# Fitting a minibinder to a Pediococcus prebacteriocin

The target surface here is mostly helical. It combines a shallow patch of nonpolar and aromatic side chains, a stretch rich in lysine and arginine, and a short loop carrying a tyrosine. It belongs to a protein listed as prebacteriocin, from Pediococcus, and the sequence may be one domain of it.

Target: MDKKQQEIFDLIDTAYKDPKIKQNPEISSFLLTYATELENNVEVKLVCIRISRKITYYLLAHHYVAPQALTTLYQGIAANAEKYWGLIYLY

Starting binder, 85 residues: MSSEEESEEERENTKANIKIMLRLTSFFLSYDPEDFLDKDDDEGGESFLDATIRFLENFLESFDLDEETKEEIKRLLEQLRELKN

Backbone model:
Amino acid sequence: MDKKQQEIFDLIDTAYKDPKIKQNPEISSFLLTYATELENNVEVKLVCIRISRKITYYLLAHHYVAPQALTTLYQGIAANAEKYWGLIYLY
Amino acid sequence: MSSEEESEEERENTKANIKIMLRLTSFFLSYDPEDFLDKDDDEGGESFLDATIRFLENFLESFDLDEETKEEIKRLLEQLRELKN
């Protein structure tokens, strides 16, 4: 995996190993799906888009409450997307 | 941790999640809206586009936001509604 893919994979892997996430089948299931996509060389931008949408749907369904490990992953994805695909600032 | 302290931590986690959600939505709409709004991704019959519009409309009306944040949300809503049409 290149550096971008490895960084995103490591963020997902860290969240996947968190005890509260392991006890949440909904979150664990989609994290495993997207980590597997990275191992199978799916484009990292597409994986970031897909996981971002899944986290967003999860938050909407759970009144914006999530285990901290998922929030940390969500933040990491946002930071990496901006770093590698451009700086698009809200005006 | 007491119930009140746990509620305050949930409130702070909630704020962080909302800010990250706004950040990502704005970024992907500006960068690659077609891939971000892929029609194959719905939950319970509601498209991601419709869910996002519903969220932003409720958020704009339900929270005490500074004017910069309100303008950002209004701009995002305009973009989302145009994509829906």

The binder lays its long helix 1 across this surface, with helix 2, an acidic loop and helix 3 alongside. At each step, a script makes substitutions in the best binder so far, called the template, and the result is compared with that template. Every structure, gain, loss and neutral result here is a computational estimate, with nothing measured.

## The acidic loop and the ends of helix 1

What does D41E do in step 1? Binder loop residue D41 forms a salt bridge with target R53, and its backbone hydrogen bonds to target Y57.

Prediction: a large loss. E41 finds no lasting contact with the target. The charge is unchanged, so the extra methylene probably spoils the local geometry.

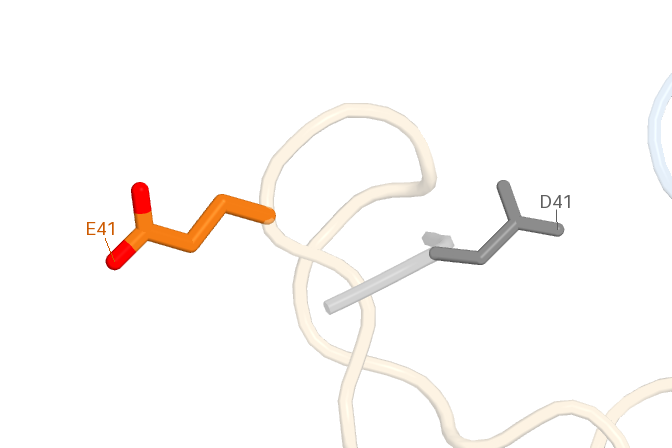
D41E, with the old binder overlaid on the new pose and no target residue near enough to draw; close-ups show old side chains in gray, new ones in orange and target residues in blue. Throughout, dashed lines are the polar contacts of just the one model drawn; only those that persist from model to model count as bonds in the text.

How do E46K and F48Y fare in step 2? Both original residues hydrogen bond to target Y57 through their backbones, and F48, in helix 3, also rests against target R53, T56 and Y57.

Prediction: the pair is very harmful, and no reliable pose emerges. Lysine may be unwelcome near a basic surface, or the added hydroxyl may not fit, but the effects cannot be separated.

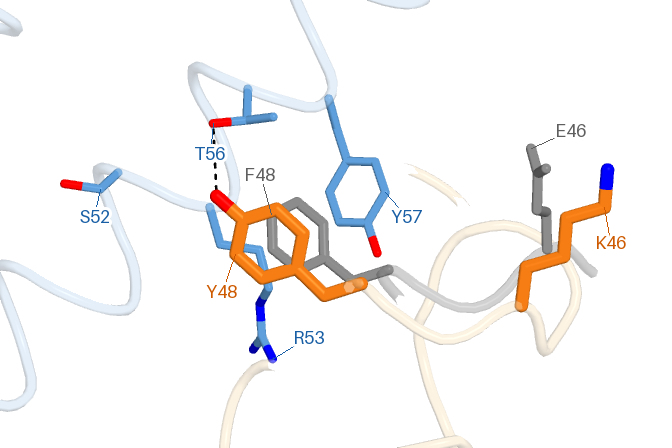
F48Y and E46K, with target S52, R53, T56 and Y57.

What about N13I with E43Q in step 3? N13, in helix 1, hydrogen bonds to target T71 and the backbone of target A66. The binder's E43 pairs with target K54 and leans on target Y57.

Prediction: another large loss. I13 only grazes the target, while Q43 keeps the Y57 contact without the salt bridge. Either missing polar interaction could be responsible.

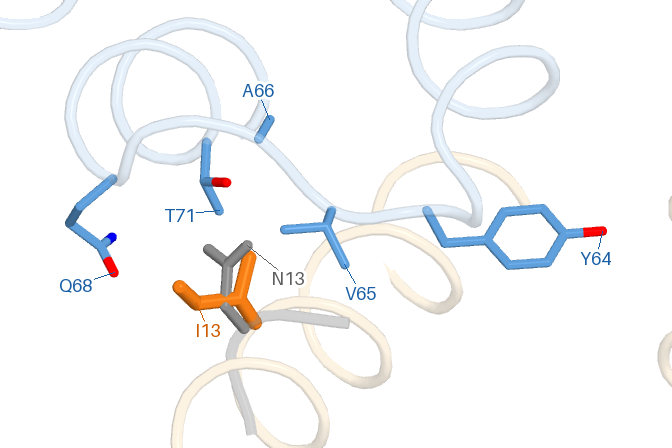
N13I, with target Y64, V65, A66, Q68 and T71.

Step 4 asks: what happens with F27I and Y31L? Near the end of helix 1, F27 touches target A81, E82, W85 and G86, and Y31 touches target K45, W85 and I88.

Prediction: a large gain, and both substitutions enter the template. I27 keeps target A81, E82 and W85, and L31 keeps K45 and W85. Binder L24 now reaches target I77, and binder F28 reaches A81 and W85. Smaller aliphatic side chains may let the helix settle closer, though neither substitution can be credited alone.

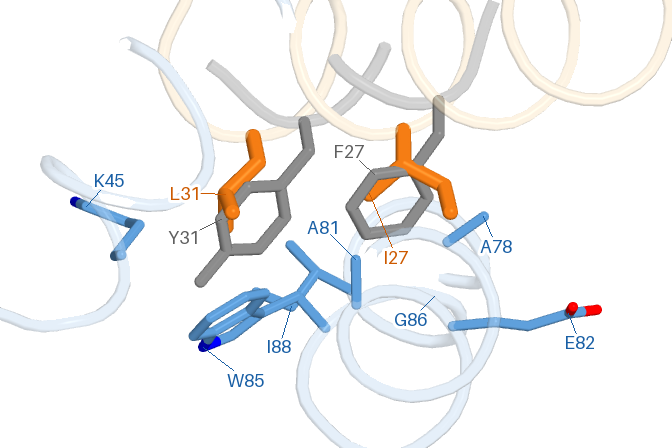
F27I and Y31L, with target K45, A81, E82, W85 and I88 among the residues drawn.

## The phenylalanines and their polar neighbours

Can methionine stand in for phenylalanine with F48M in step 5? The binder's ring lies against target R53, T56 and Y57.

Prediction: the swap is strongly harmful. M48 touches target S52 and R53 but leaves T56 and Y57. A flexible chain probably cannot fill this site as a flat ring does.

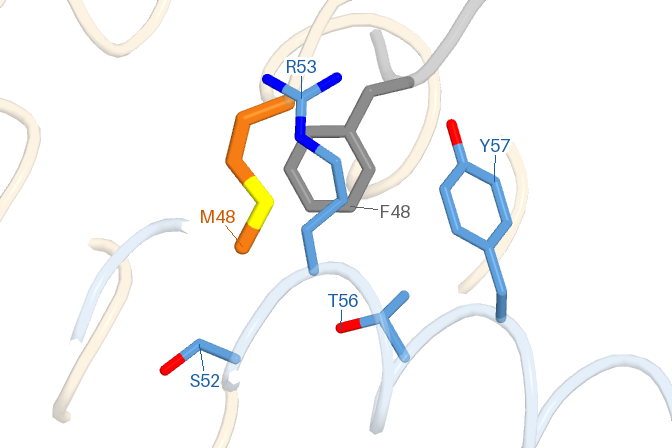
F48M, with target S52, R53, T56 and Y57.

What follows from S3L and F28Q in step 6? S3, near the binder's N terminus, has no stable target contact. F28, in helix 1, sits among target C48, I49, A81 and W85.

Prediction: a large loss. L3 stays off the target, and Q28 merely brushes target I49 and S52. Losing the ring's nonpolar packing is the likelier cause, although this step cannot isolate it.

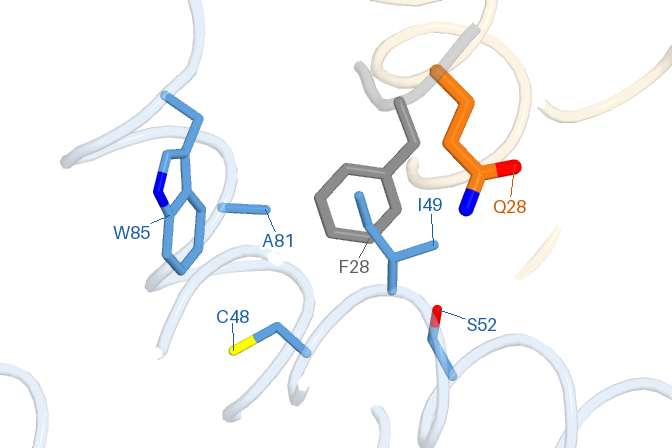
F28Q, with target C48, I49, S52, A81 and W85.

How does the binder take T25A and D35S in step 7? T25, in helix 1, makes no lasting target contact, while D35, in helix 2, touches target L46.

Prediction: the combination does major harm. A25 remains out of contact, and S35 meets target I49 and hydrogen bonds through its backbone to target R53. Binder I27 and F28 both lose target W85, suggesting a shift of helix 1.

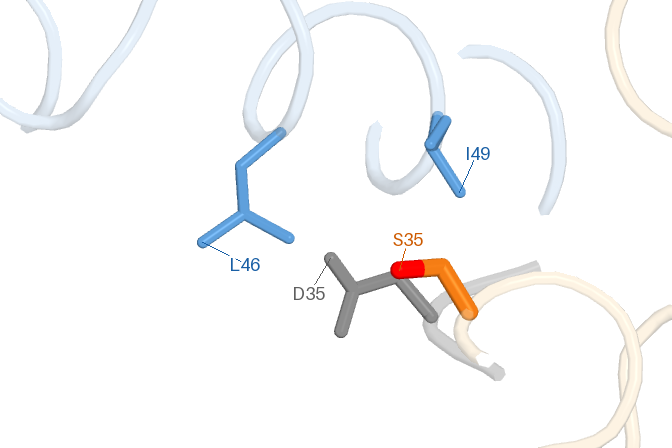
D35S, with target L46 and I49.

What do E43G and R54K bring in step 8? Binder E43 forms a salt bridge with target K54 and contacts target Y57. Binder R54, in helix 3, rests on target L60.

Prediction: a loss. The binder's new lysine still touches L60, but G43 has no steady contact. Glycine removes the charge and may loosen the loop, a plausible cause given how conservative the other substitution is.

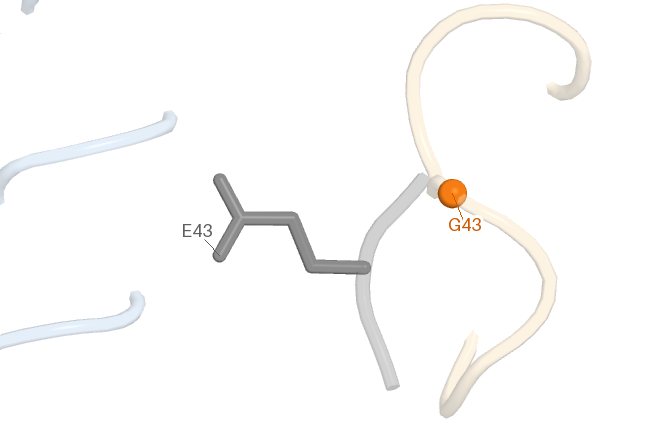
E43G, with the old binder overlaid on the new pose and no target residue near enough to draw.

What does D35S do alone in step 9? The template's aspartate lies against target L46.

Prediction: a large loss, even with T25 in place. S35 makes a backbone hydrogen bond to target R53, while binder L24, I27 and F28 lose target I77, W85 and C48, respectively. The effect seems to spread into helix 1, by a route the contacts do not reveal.

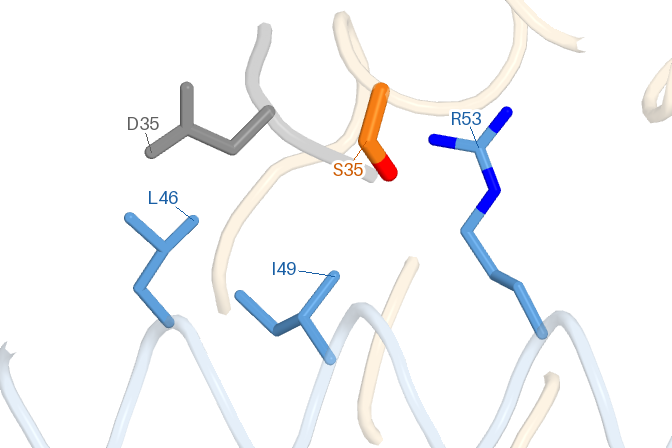
D35S, with target L46, I49 and R53.

And F28Q alone, in step 10? The binder's phenylalanine spans target C48, I49, A81 and W85.

Prediction: it is severely harmful, leaving no trustworthy pose. F28Q is thus damaging without S3L, probably because a polar amide is a poor match for this nonpolar patch.

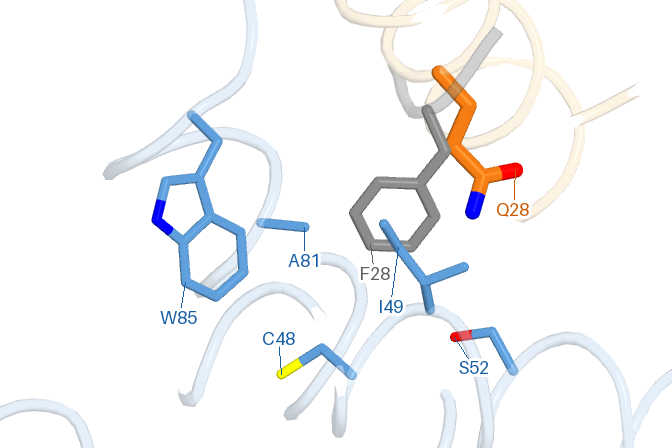
F28Q, with target C48, I49, S52, A81 and W85.

## From the N terminus to the acidic loop

What is the effect of E6L in step 11? E6 lies in the binder's N-terminal loop, with no steady hold on the target.

Prediction: a gain, so L6 joins the template. The leucine has no steady contact here either. Binder F28 picks up target S52 and binder F59 picks up target Y64, while binder I27 loses target W85. These shifts offer no clear explanation.

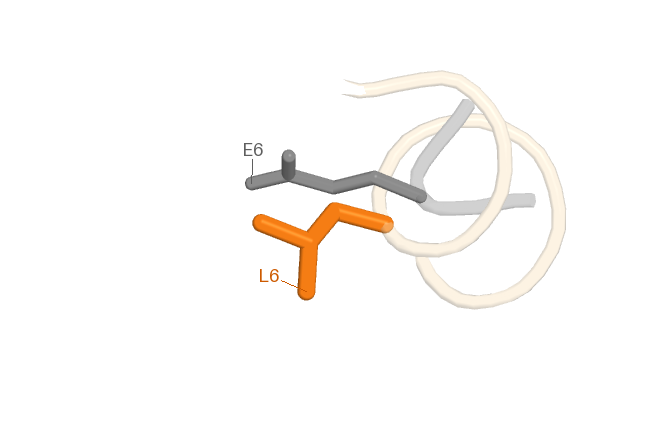
E6L, with no target residue near enough to draw.

How does L24V fare in step 12? From the middle of helix 1, L24 reaches target Y74, I77 and A78.

Prediction: the substitution is harmful. V24 keeps only Y74, and binder N13 loses its hydrogen bonds to the target. Valine is probably too short for this site, and it also favors helices less than leucine does.

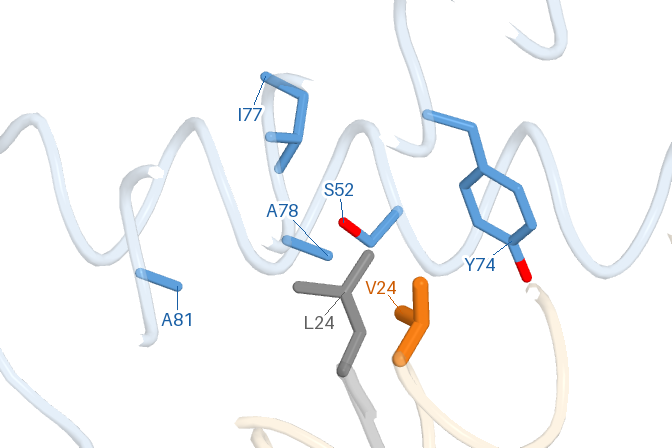
L24V, with target S52, Y74, I77, A78 and A81.

What comes of L37N in step 13? L37, in helix 2, only skims target R53.

Prediction: a large loss. N37 skims R53 too, and binder F28 loses target S52. So small a contact change hardly explains the result; the leucine may support the binder's own fold.

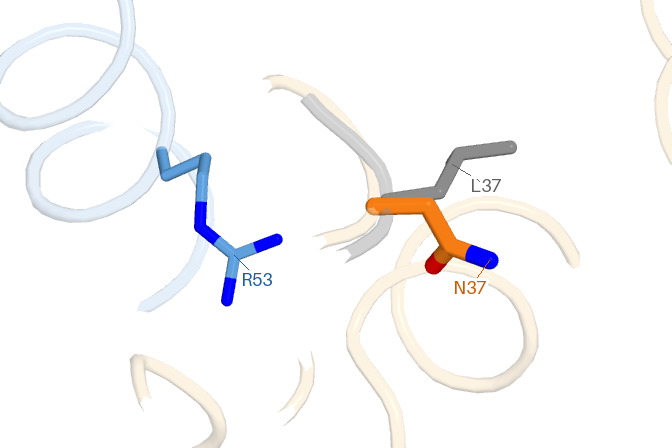
L37N, with target R53.

What about reversing a charge with D35R in step 14? The binder's aspartate still touches target L46.

Prediction: harmless but no help, so the template keeps D35. R35 forms a salt bridge with the target's E43 but sits near the like-charged target K45, effects that may cancel. Position 35 apparently needs no negative charge, so charge sign cannot explain the serine result.

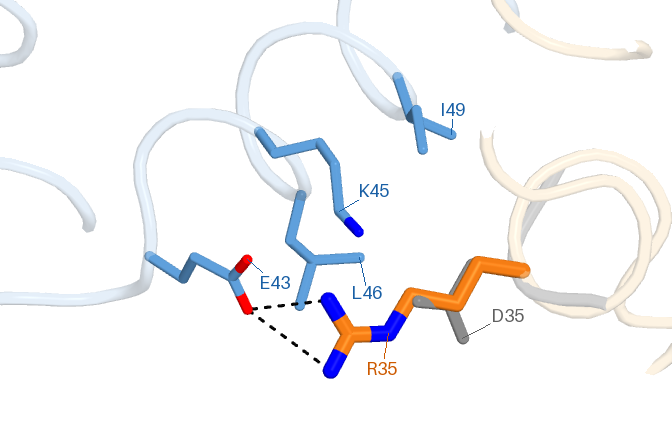
D35R, with target E43, K45, L46 and I49.

How do L31S and D41Y perform in step 15? Binder L31 lies against target K45 and W85, and the backbone of binder D41 hydrogen bonds to target R53.

Prediction: together they give a loss. S31 hydrogen bonds to K45 but gives up W85, and Y41 rests on target Y57. Binder D32 and D42 lose their salt bridges to target K45 and R53. Reduced packing or a rearranged loop could each contribute.

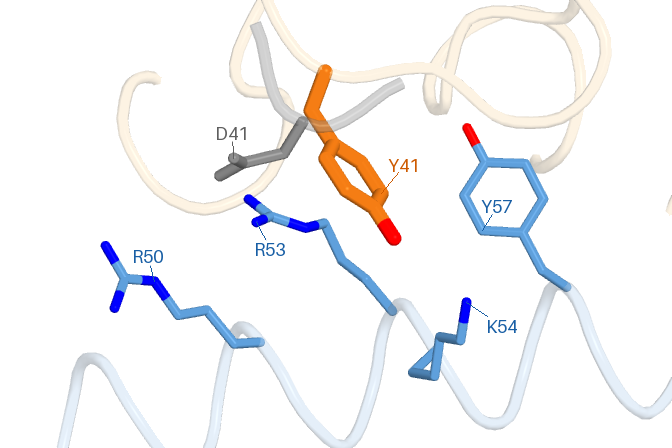
D41Y, with target R50, R53, K54 and Y57.

## Along helix 1

What does T14A do in step 16? Binder T14 touches target Y64 and hydrogen bonds to its backbone.

Prediction: it is helpful, and A14 is carried into the template. Alanine keeps the Y64 packing without the hydrogen bond. Its small size and strong helix preference may be worth more than that bond.

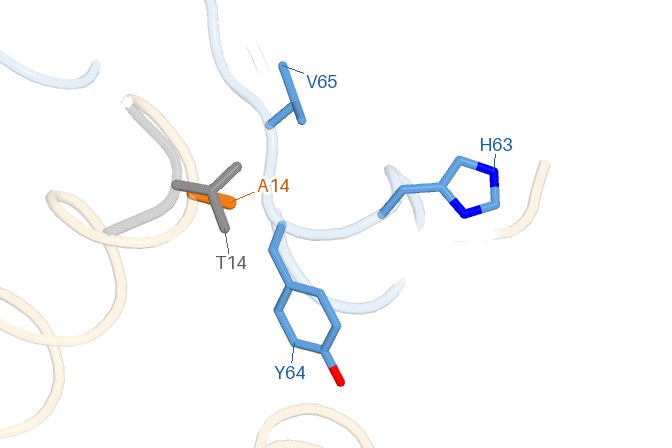
T14A, with target H63, Y64 and V65.

How does F28Q behave on this template, in step 17? Binder F28 now contacts target C48, I49, S52 and W85.

Prediction: again a large loss. Q28 makes only glancing contact with I49 and S52, while binder L24 loses target I77 and binder L31 loses target K45. The ring appears to steady its neighbours as well as covering its own patch.

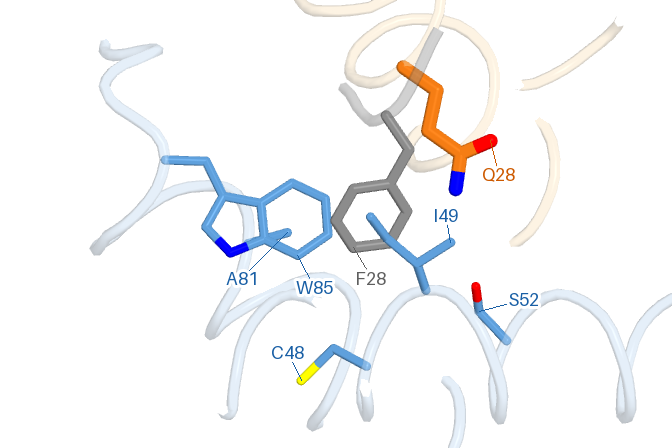
F28Q, with target C48, I49, S52, A81 and W85.

What does S30A change in step 18? Binder S30, late in helix 1, just brushes target Y89.

Prediction: essentially no change, and S30 stays. A30 touches target I88, while binder D41 loses a salt bridge to target R50. This peripheral position seems to accept either small side chain.

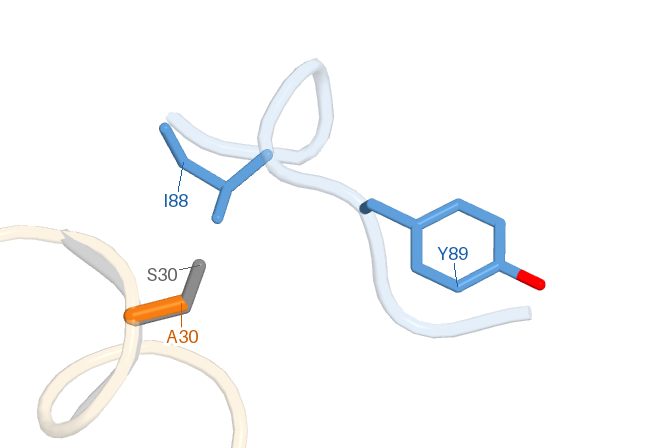
S30A, with target I88 and Y89.

## What this surface wants

The best design carries E6L, T14A, F27I and Y31L. It is a large predicted gain over the start, with a confidently modelled interface in which L6 now touches target V65.

Final binder: MSSEELSEEERENAKANIKIMLRLTSIFLSLDPEDFLDKDDDEGGESFLDATIRFLENFLESFDLDEETKEEIKRLLEQLRELKN

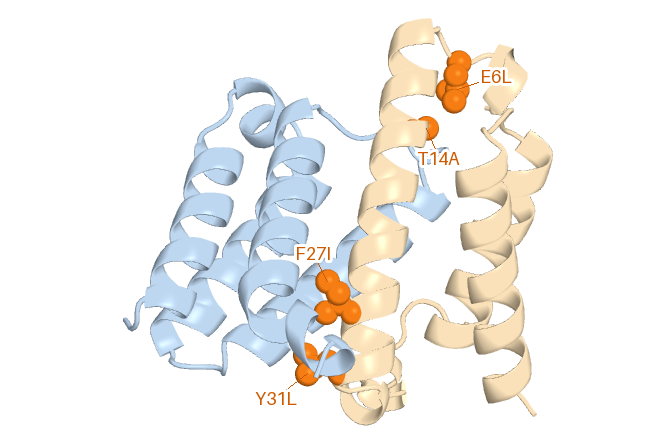
The final complex, with the target in pale blue, the binder in pale orange and side chains that differ from the start as orange spheres.

The predictions favor a nonpolar face on helix 1: phenylalanine at binder position 28 over target C48, I49 and W85, leucine at 24 against target Y74, I77 and A78, and the aliphatic pair I27 and L31 in place of aromatics. Near the target's Y64 loop, they favor alanine at 14 and, less explicably, leucine at 6. Binder N13 and N17 supply hydrogen bonds there, though neither is tested alone.

On the basic side, the predictions favor binder F48 against target R53, T56 and Y57, beside an acidic loop with aspartate at 41. Glutamate at 43 pairs with target K54 and looks worth keeping, although it is only ever changed alongside another residue. Position 35 accepts aspartate or arginine, and position 30 serine or alanine.

The substitutions to avoid, by these estimates, are glutamine at 28, valine at 24, serine at 35, methionine at 48, glutamate at 41 and asparagine at 37, even though L37 hardly meets the target.